Side-chain substitutions in a minibinder against an ABM domain-containing protein

The target was an ABM domain-containing protein from Actinomycetes.

Target sequence: MAFGFVAFHYPAPEHVEEFVGQCHQVAEAARSQPGFLSVGVWVTPDGEAVVTTGAYESEETFRAAAEVARELGATPEGLSDLEVRPRQVHFLRSR

Starting binder sequence: SFEGLLRELARVARELLRKVEEVKRRGSITPEDRRESRRLAAEIPSLLIAASRQGEIPEDVSRLAKEAFMAGLKA

This is the structural model for those sequences.
Amino acid sequence: MAFGFVAFHYPAPEHVEEFVGQCHQVAEAARSQPGFLSVGVWVTPDGEAVVTTGAYESEETFRAAAEVARELGATPEGLSDLEVRPRQVHFLRSR
Amino acid sequence: SFEGLLRELARVARELLRKVEEVKRRGSITPEDRRESRRLAAEIPSLLIAASRQGEIPEDVSRLAKEAFMAGLKA
Repeated sequence: MAFGFVAFHYPAPEHVEEFVGQCHQVAEAARSQPGFLSVGVWVTPDGEAVVTTGAYESEETFRAAAEVARELGATPEGLSDLEVRPRQVHFLRSR
Repeated sequence: SFEGLLRELARVARELLRKVEEVKRRGSITPEDRRESRRLAAEIPSLLIAASRQGEIPEDVSRLAKEAFMAGLKA
């Protein structure tokens, strides 16, 4: 059963392009993780939100990738400098 | 080998830090700079996973990897 997430980020308007760049670095790093299936970086048509998606072959491979992210400092404090509203994260299971 | 993976992880992290410092000194970042930084940053998680499977990663190496990855994000 594949496991994934969708996250909504609300960077300050003047920081949207920089935030998207950060998302692409994380997305590129994700491609080499065990169990990687997909990753996406999107901006809503009104430009208010940057949306990231990810999917892994299992919850176990997702949790392993999340552990690496924590070890590298990808925590709310480490990634939130450009965001002006709380992010929203939803975890997902394939059906 | 474990020692080889640690050396490579440290090498990649230091190279990324050098790239970030060069960009800061120059005051500008090009598409080529972004591509190289992303390539180096993408190697860090892979090497960290590979090394973690073989042994406990020394704190100084782990700290260096974290510093480099985050520096690349903020460059």

All structures and outcomes described here are computed predictions, plausible but untested by experiment.

1. The first candidate introduced P45F into helix 2 of the starting binder, which served as the template until a better design replaced it. The proline had rested against target A29 and L72. The substitution was predicted to be harmful. No reliable placement on the target emerged, so there were no contacts to explain the result.

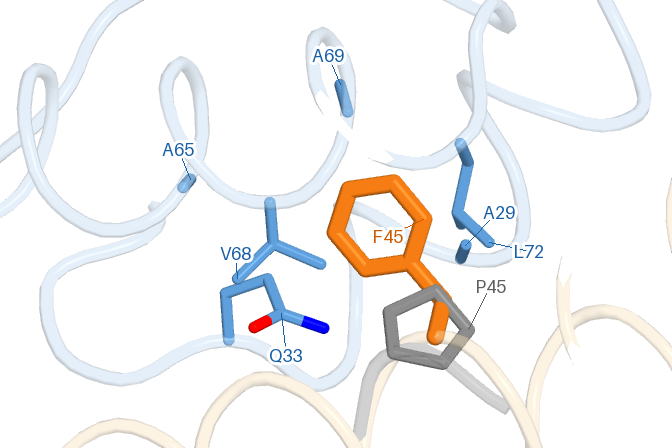
P45F, with the old side chain gray, the new one orange, and target A29, Q33, A65, V68, A69 and L72 blue. Throughout, dashed lines are the polar contacts of just the one model drawn; the text goes by what most predictions agree on, which may be fewer bonds.

2. S62R replaced a helix 3 serine that had no consistent contact with the target. It was predicted to be helpful, and this candidate became the template. The arginine formed a salt bridge with target E71, probably because its long, positively charged side chain could span a gap that serine could not.

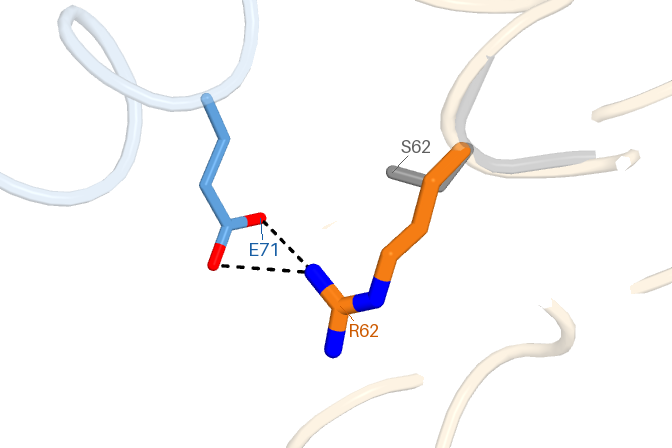
S62R with target E71.

3. A65L+G72S enlarged two small residues of helix 3, where binder A65 had grazed target L72 and binder G72 had grazed target Q25. The pair was predicted to be very harmful. The binder no longer had a well-defined position. Crowding was a plausible cause, although the effect could not be assigned to either substitution.

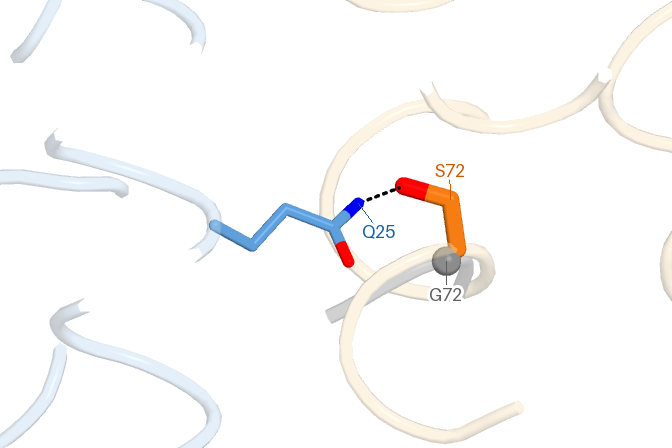
G72S beside target Q25.

4. S46H exchanged a helix 2 serine that had been hydrogen-bonded to target S32. In the prediction this was severely harmful, and no dependable complex formed. The imidazole ring was probably too bulky for a site so close to the target surface.

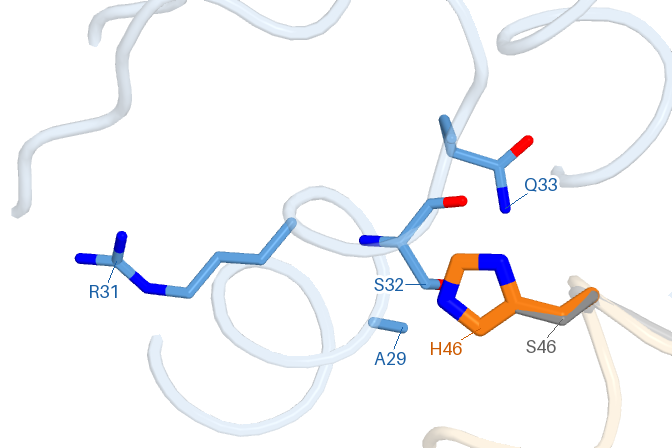
S46H overlaid on the template's pose, with target A29, R31, S32 and Q33.

5. R62Q+L73K altered the arginine paired with target E71 and a helix 3 leucine that had touched target Q22, Q25 and L79, with a backbone hydrogen bond to Q25. A strongly harmful effect was predicted, with the binder's placement left uncertain. Glutamine cannot form a salt bridge, and lysine brought a charge to a site that had held a nonpolar group, so either could have contributed.

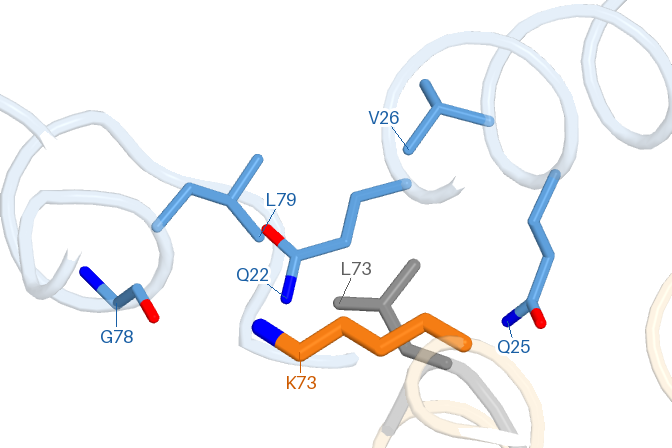
L73K overlaid on the template's pose, with target Q22, Q25, V26, G78 and L79.

6. L73M changed only that leucine, the neighbor of target Q22, Q25 and L79. It was predicted to be very harmful and gave no convincing bound arrangement. Since methionine is also nonpolar, the site seemed to depend on the branched, less flexible shape of leucine as well as its hydrophobicity.

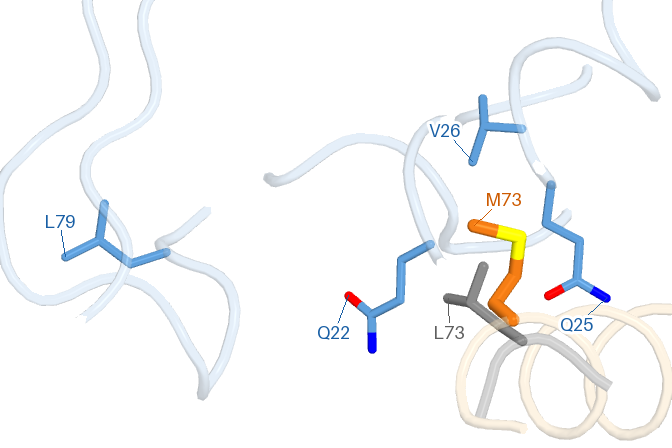
L73M among target Q22, Q25, V26 and L79.

7. G72T placed a branched side chain where the binder's glycine had just reached target Q25. The prediction classed it as harmful. The complex could not be modelled with confidence, perhaps because helix 3 passed too close to Q25 to leave room for a side chain.

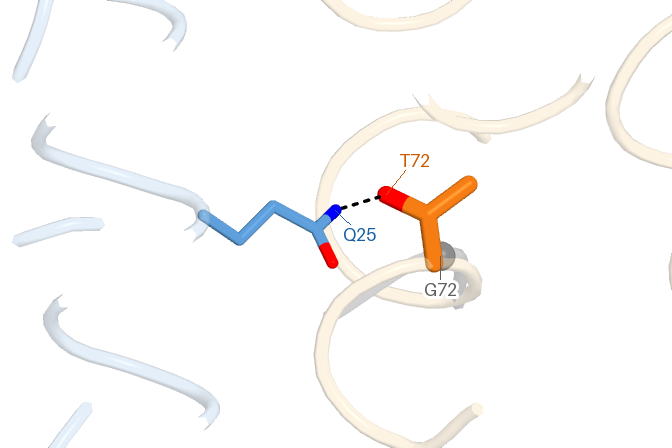
G72T next to target Q25.

8. F69T replaced a helix 3 phenylalanine that had lain against target A29 and L72 and shared a backbone hydrogen bond with target Q25. This was predicted to be highly harmful. The binder lost its defined position, probably because the small, polar threonine could not cover the nonpolar surface beneath the ring.

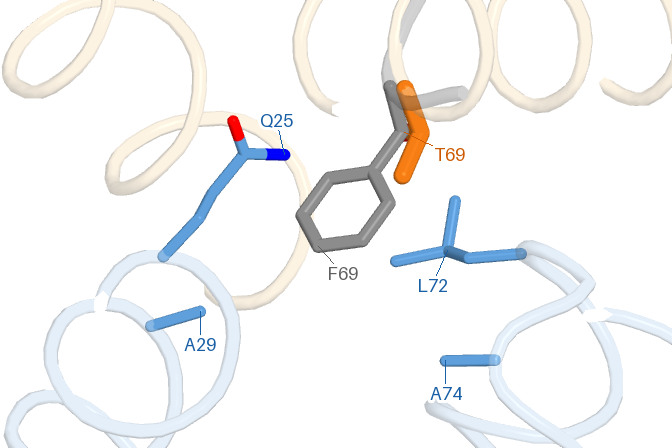
F69T overlaid on the template's pose, with target Q25, A29, L72 and A74.

9. P45F+I49Y put aromatic rings on successive turns of helix 2. In the template, P45 had touched target L72, and I49 had touched target P34 and V68. The pair was predicted to be very helpful and was carried into the new template. Binder F45 nestled among target A29, Q33, A65, V68, A69 and L72, while Y49 covered target P34, A64, A65 and V68. Binder R38 and A42 gained contacts with target Q25 and A29, respectively, and S46 gained a hydrogen bond to target Q33, although L48 parted from target E71 and F69 from target A29. The rings probably filled a largely nonpolar groove between target helices. Because P45F alone had been harmful in the starting binder, its value apparently depended on context, whether Y49, R62 or both.

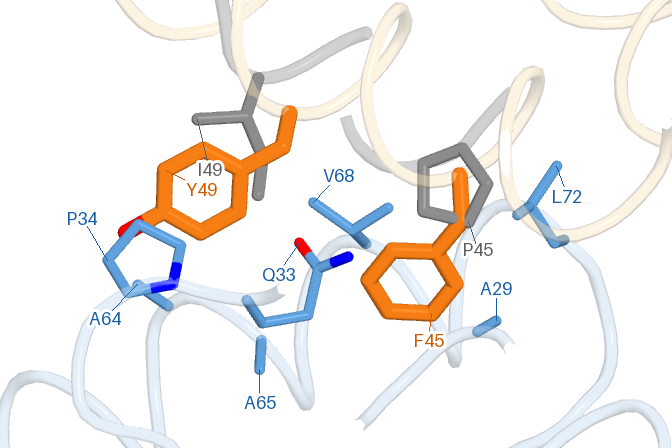
P45F+I49Y with target A29, Q33, P34, A64, A65, V68 and L72.

10. K66L replaced a helix 3 lysine that had leaned on target L72. The predicted effect was very harmful. Leucine kept that contact, while binder F69 lost one with target V26. These small shifts did not explain so large an effect, though the length or charge of lysine may have mattered near the acidic target E71.

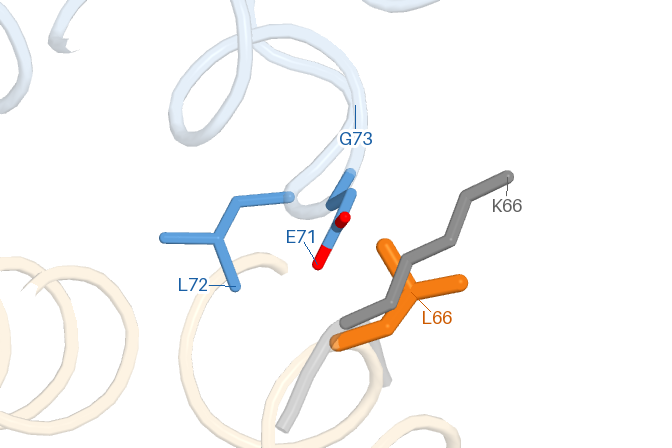
K66L with target E71, L72 and G73.

11. M70T shortened a helix 3 residue that had rested on G73 in a target loop. It was predicted to be harmless, with no real gain, and the template kept methionine. Threonine only brushed target L72, which suggested that the loop contact contributed little.

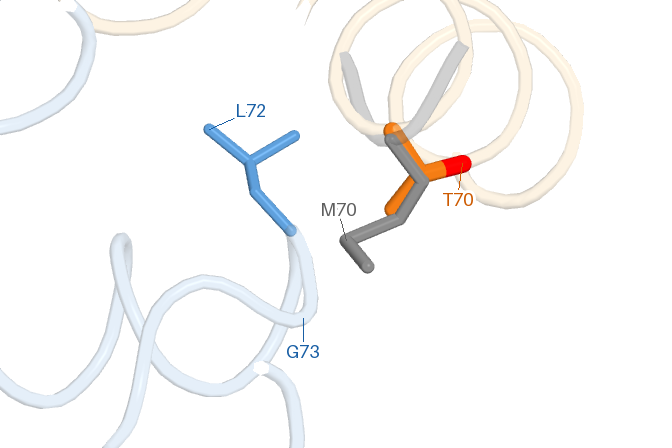
M70T near target L72 and G73.

12. A41V+Y49F changed two residues of helix 2, an alanine set against target Q25 and the tyrosine spanning target P34, A64, A65 and V68. Together they were predicted to be severely harmful. F49 retained the tyrosine's partners, but V41 hardly reached Q25. Binder I44 left target L72, F69 lost its backbone hydrogen bond to Q25, and L73 traded target Q22 for V26. Valine may have displaced the helices, although a role for the missing tyrosine hydroxyl could not be excluded.

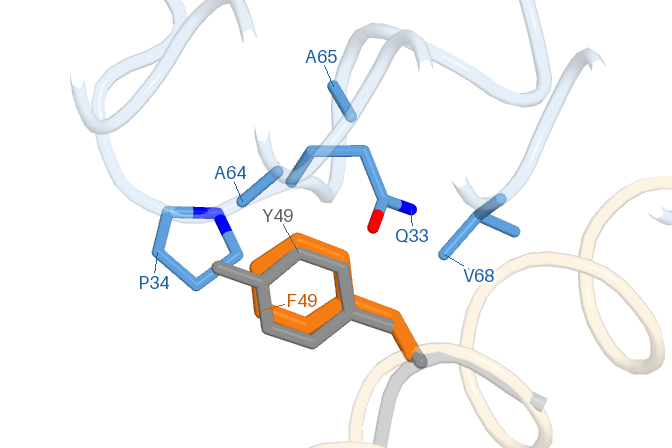
Y49F with target Q33, P34, A64, A65 and V68.

13. S37I replaced a helix 2 serine in marginal contact with target Q25. The substitution was predicted to be helpful and became part of the template. Isoleucine made equally faint contact, so the interface did not account for the gain. One possibility was that it steadied the binder's own helix better than serine did.

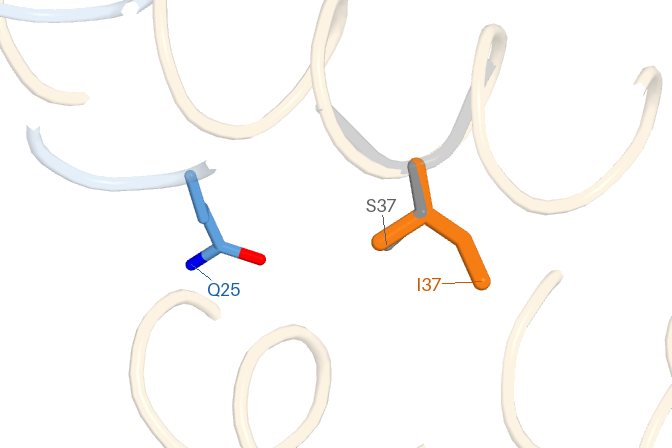
S37I beside target Q25.

14. F69G removed the side chain of the binder phenylalanine, which now touched target V26 and L72 and retained its backbone hydrogen bond to Q25. A very harmful effect was predicted, and no trustworthy docking remained. Glycine probably left a cavity at the interface and may also have loosened helix 3.

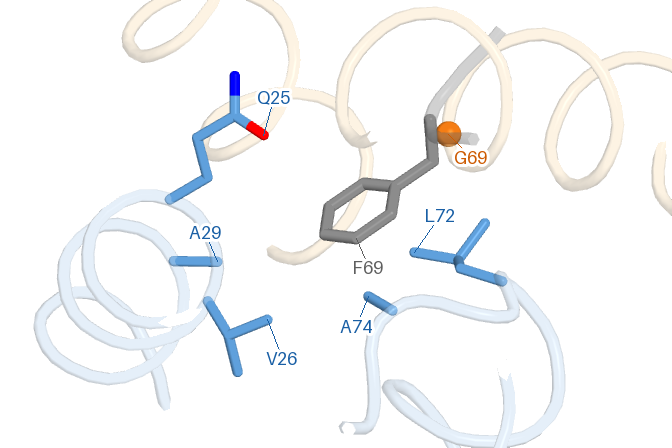
F69G with target Q25, V26, A29, L72 and A74.

15. S46A deleted the hydroxyl of the binder serine that had been hydrogen-bonded to target S32 and Q33. The change was predicted to be essentially neutral and was not carried forward. Alanine touched both residues only lightly, and binder R38 gained a contact with target H24. Taken with S46H, this suggested that small size mattered more here than hydrogen bonding, which often yields little where water can take its place.

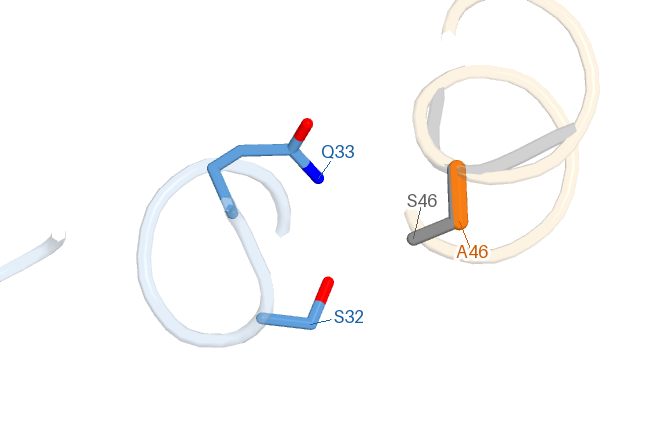
S46A with target S32 and Q33.

16. A42Y+G72N enlarged a helix 2 alanine in contact with target A29 and the helix 3 glycine that skimmed target Q25. The combination was predicted to be strongly harmful. Y42 reached target E28 and A29, N72 stayed at the fringe of Q25, and binder F69 regained A29. However, Q25 lost its contact with binder A41 and its backbone hydrogen bonds with F69 and L73. Bulk at either position may have pushed the binder away from this glutamine.

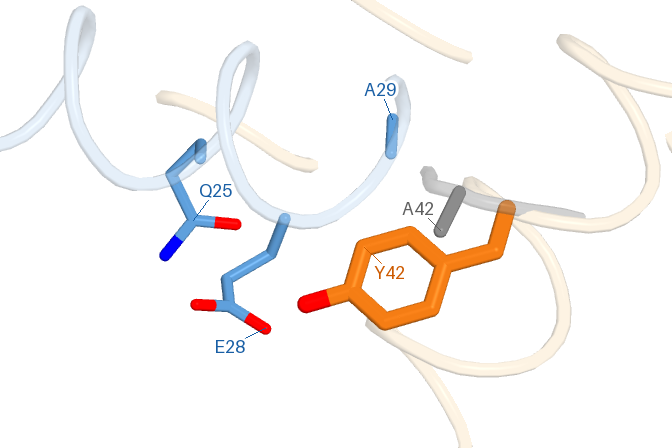
A42Y with target Q25, E28 and A29.

17. R38S+Y49T shortened two helix 2 residues, an arginine lying along target Q25 and the tyrosine covering target P34, A64, A65 and V68. This candidate was predicted to be harmful. S38 made only glancing contact with target Q25 and E28. T49 kept P34 and formed a hydrogen bond to target Q33, but no longer reached the helix bearing V68. Binder K66 and M70 picked up target G73 and L72, respectively, while S46 and F69 lost their hydrogen bonds to the target. Reduced surface coverage was a likely cause, though the two substitutions were not separated.

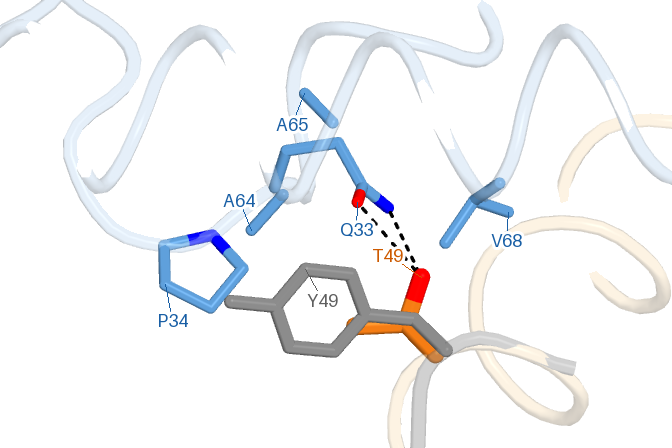
Y49T with target Q33, P34, A64, A65 and V68.

18. F69I put an aliphatic side chain at the binder position that met target V26 and L72 and shared a backbone hydrogen bond with Q25. It was predicted to be very harmful, leaving the binding arrangement unresolved. Alongside the threonine and glycine results, this implied that the site needed the reach and flat face of the ring, beyond simple hydrophobicity.

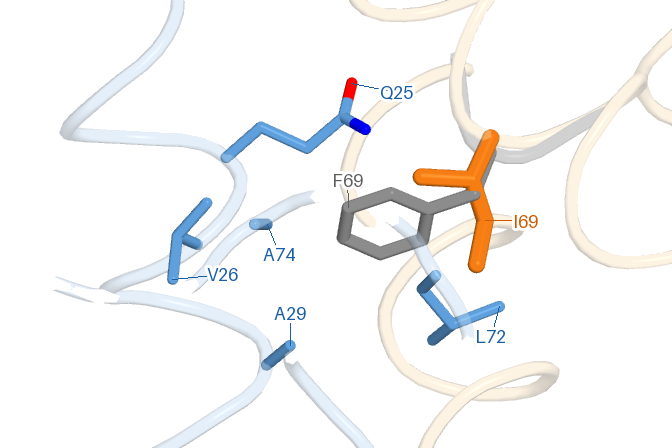
F69I overlaid on the template's pose, with target Q25, V26, A29, L72 and A74.

19. A41Q lengthened the helix 2 alanine that sat against target Q25. The substitution was predicted to be harmful. Q41 formed a hydrogen bond to Q25, and binder G72 gained a backbone hydrogen bond to it. Meanwhile, binder F69 lost its own bond to Q25 and moved from target V26 to A29, and binder A42 lost contact with A29. The longer side chain probably rearranged a close fit at a cost that the new bonds did not repay.

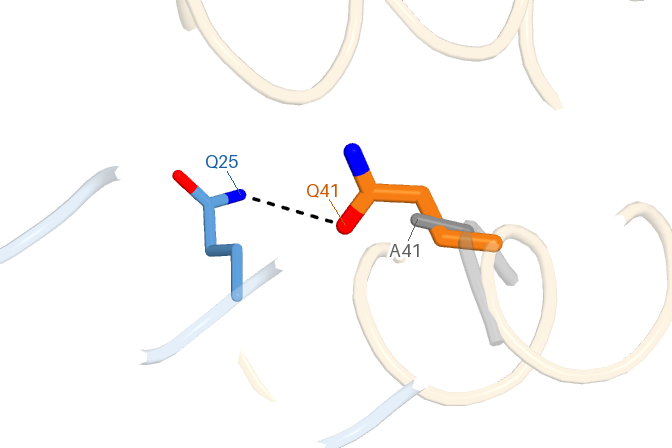
A41Q beside target Q25.

The best design overall was candidate 13, which carried S37I+P45F+I49Y+S62R. It was predicted to be far better than the starting binder, with a confidently modelled interface.

Final binder sequence: SFEGLLRELARVARELLRKVEEVKRRGSITPEDRREIRRLAAEIFSLLYAASRQGEIPEDVRRLAKEAFMAGLKA

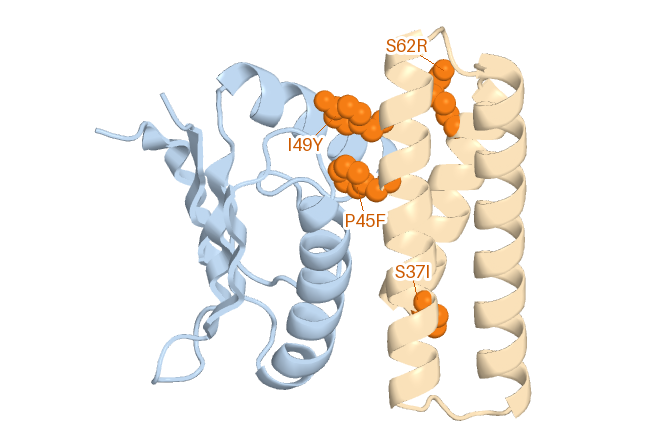
The final complex, with the target pale blue, the binder pale orange and the side chains that differ from the start as orange spheres.

The predictions favored a binder that covered the target's nonpolar surface around A29, P34, A65, V68 and L72 with aromatic rings. Binder F45 and Y49 did so as a pair, with I44 and L48 alongside against target L72. On helix 3, phenylalanine at 69, leucine at 73 and lysine at 66 were preferred over every replacement tried, even hydrophobic ones. Isoleucine at 37 and arginine at 62 were also favored, although the former scarcely met the target and the latter's salt bridge was not among the final contacts.

The predictions also favored small residues where the binder's helices passed target Q25, A29 and S32: alanine at 41 and probably 42, glycine at 72, and serine or alanine at 46. Binder position 70 tolerated threonine. The changes to avoid were added bulk at the small positions, loss of the ring at 69, and disturbance of the backbone hydrogen bonds linking binder F69 and L73 to target Q25, even in exchange for a new polar contact.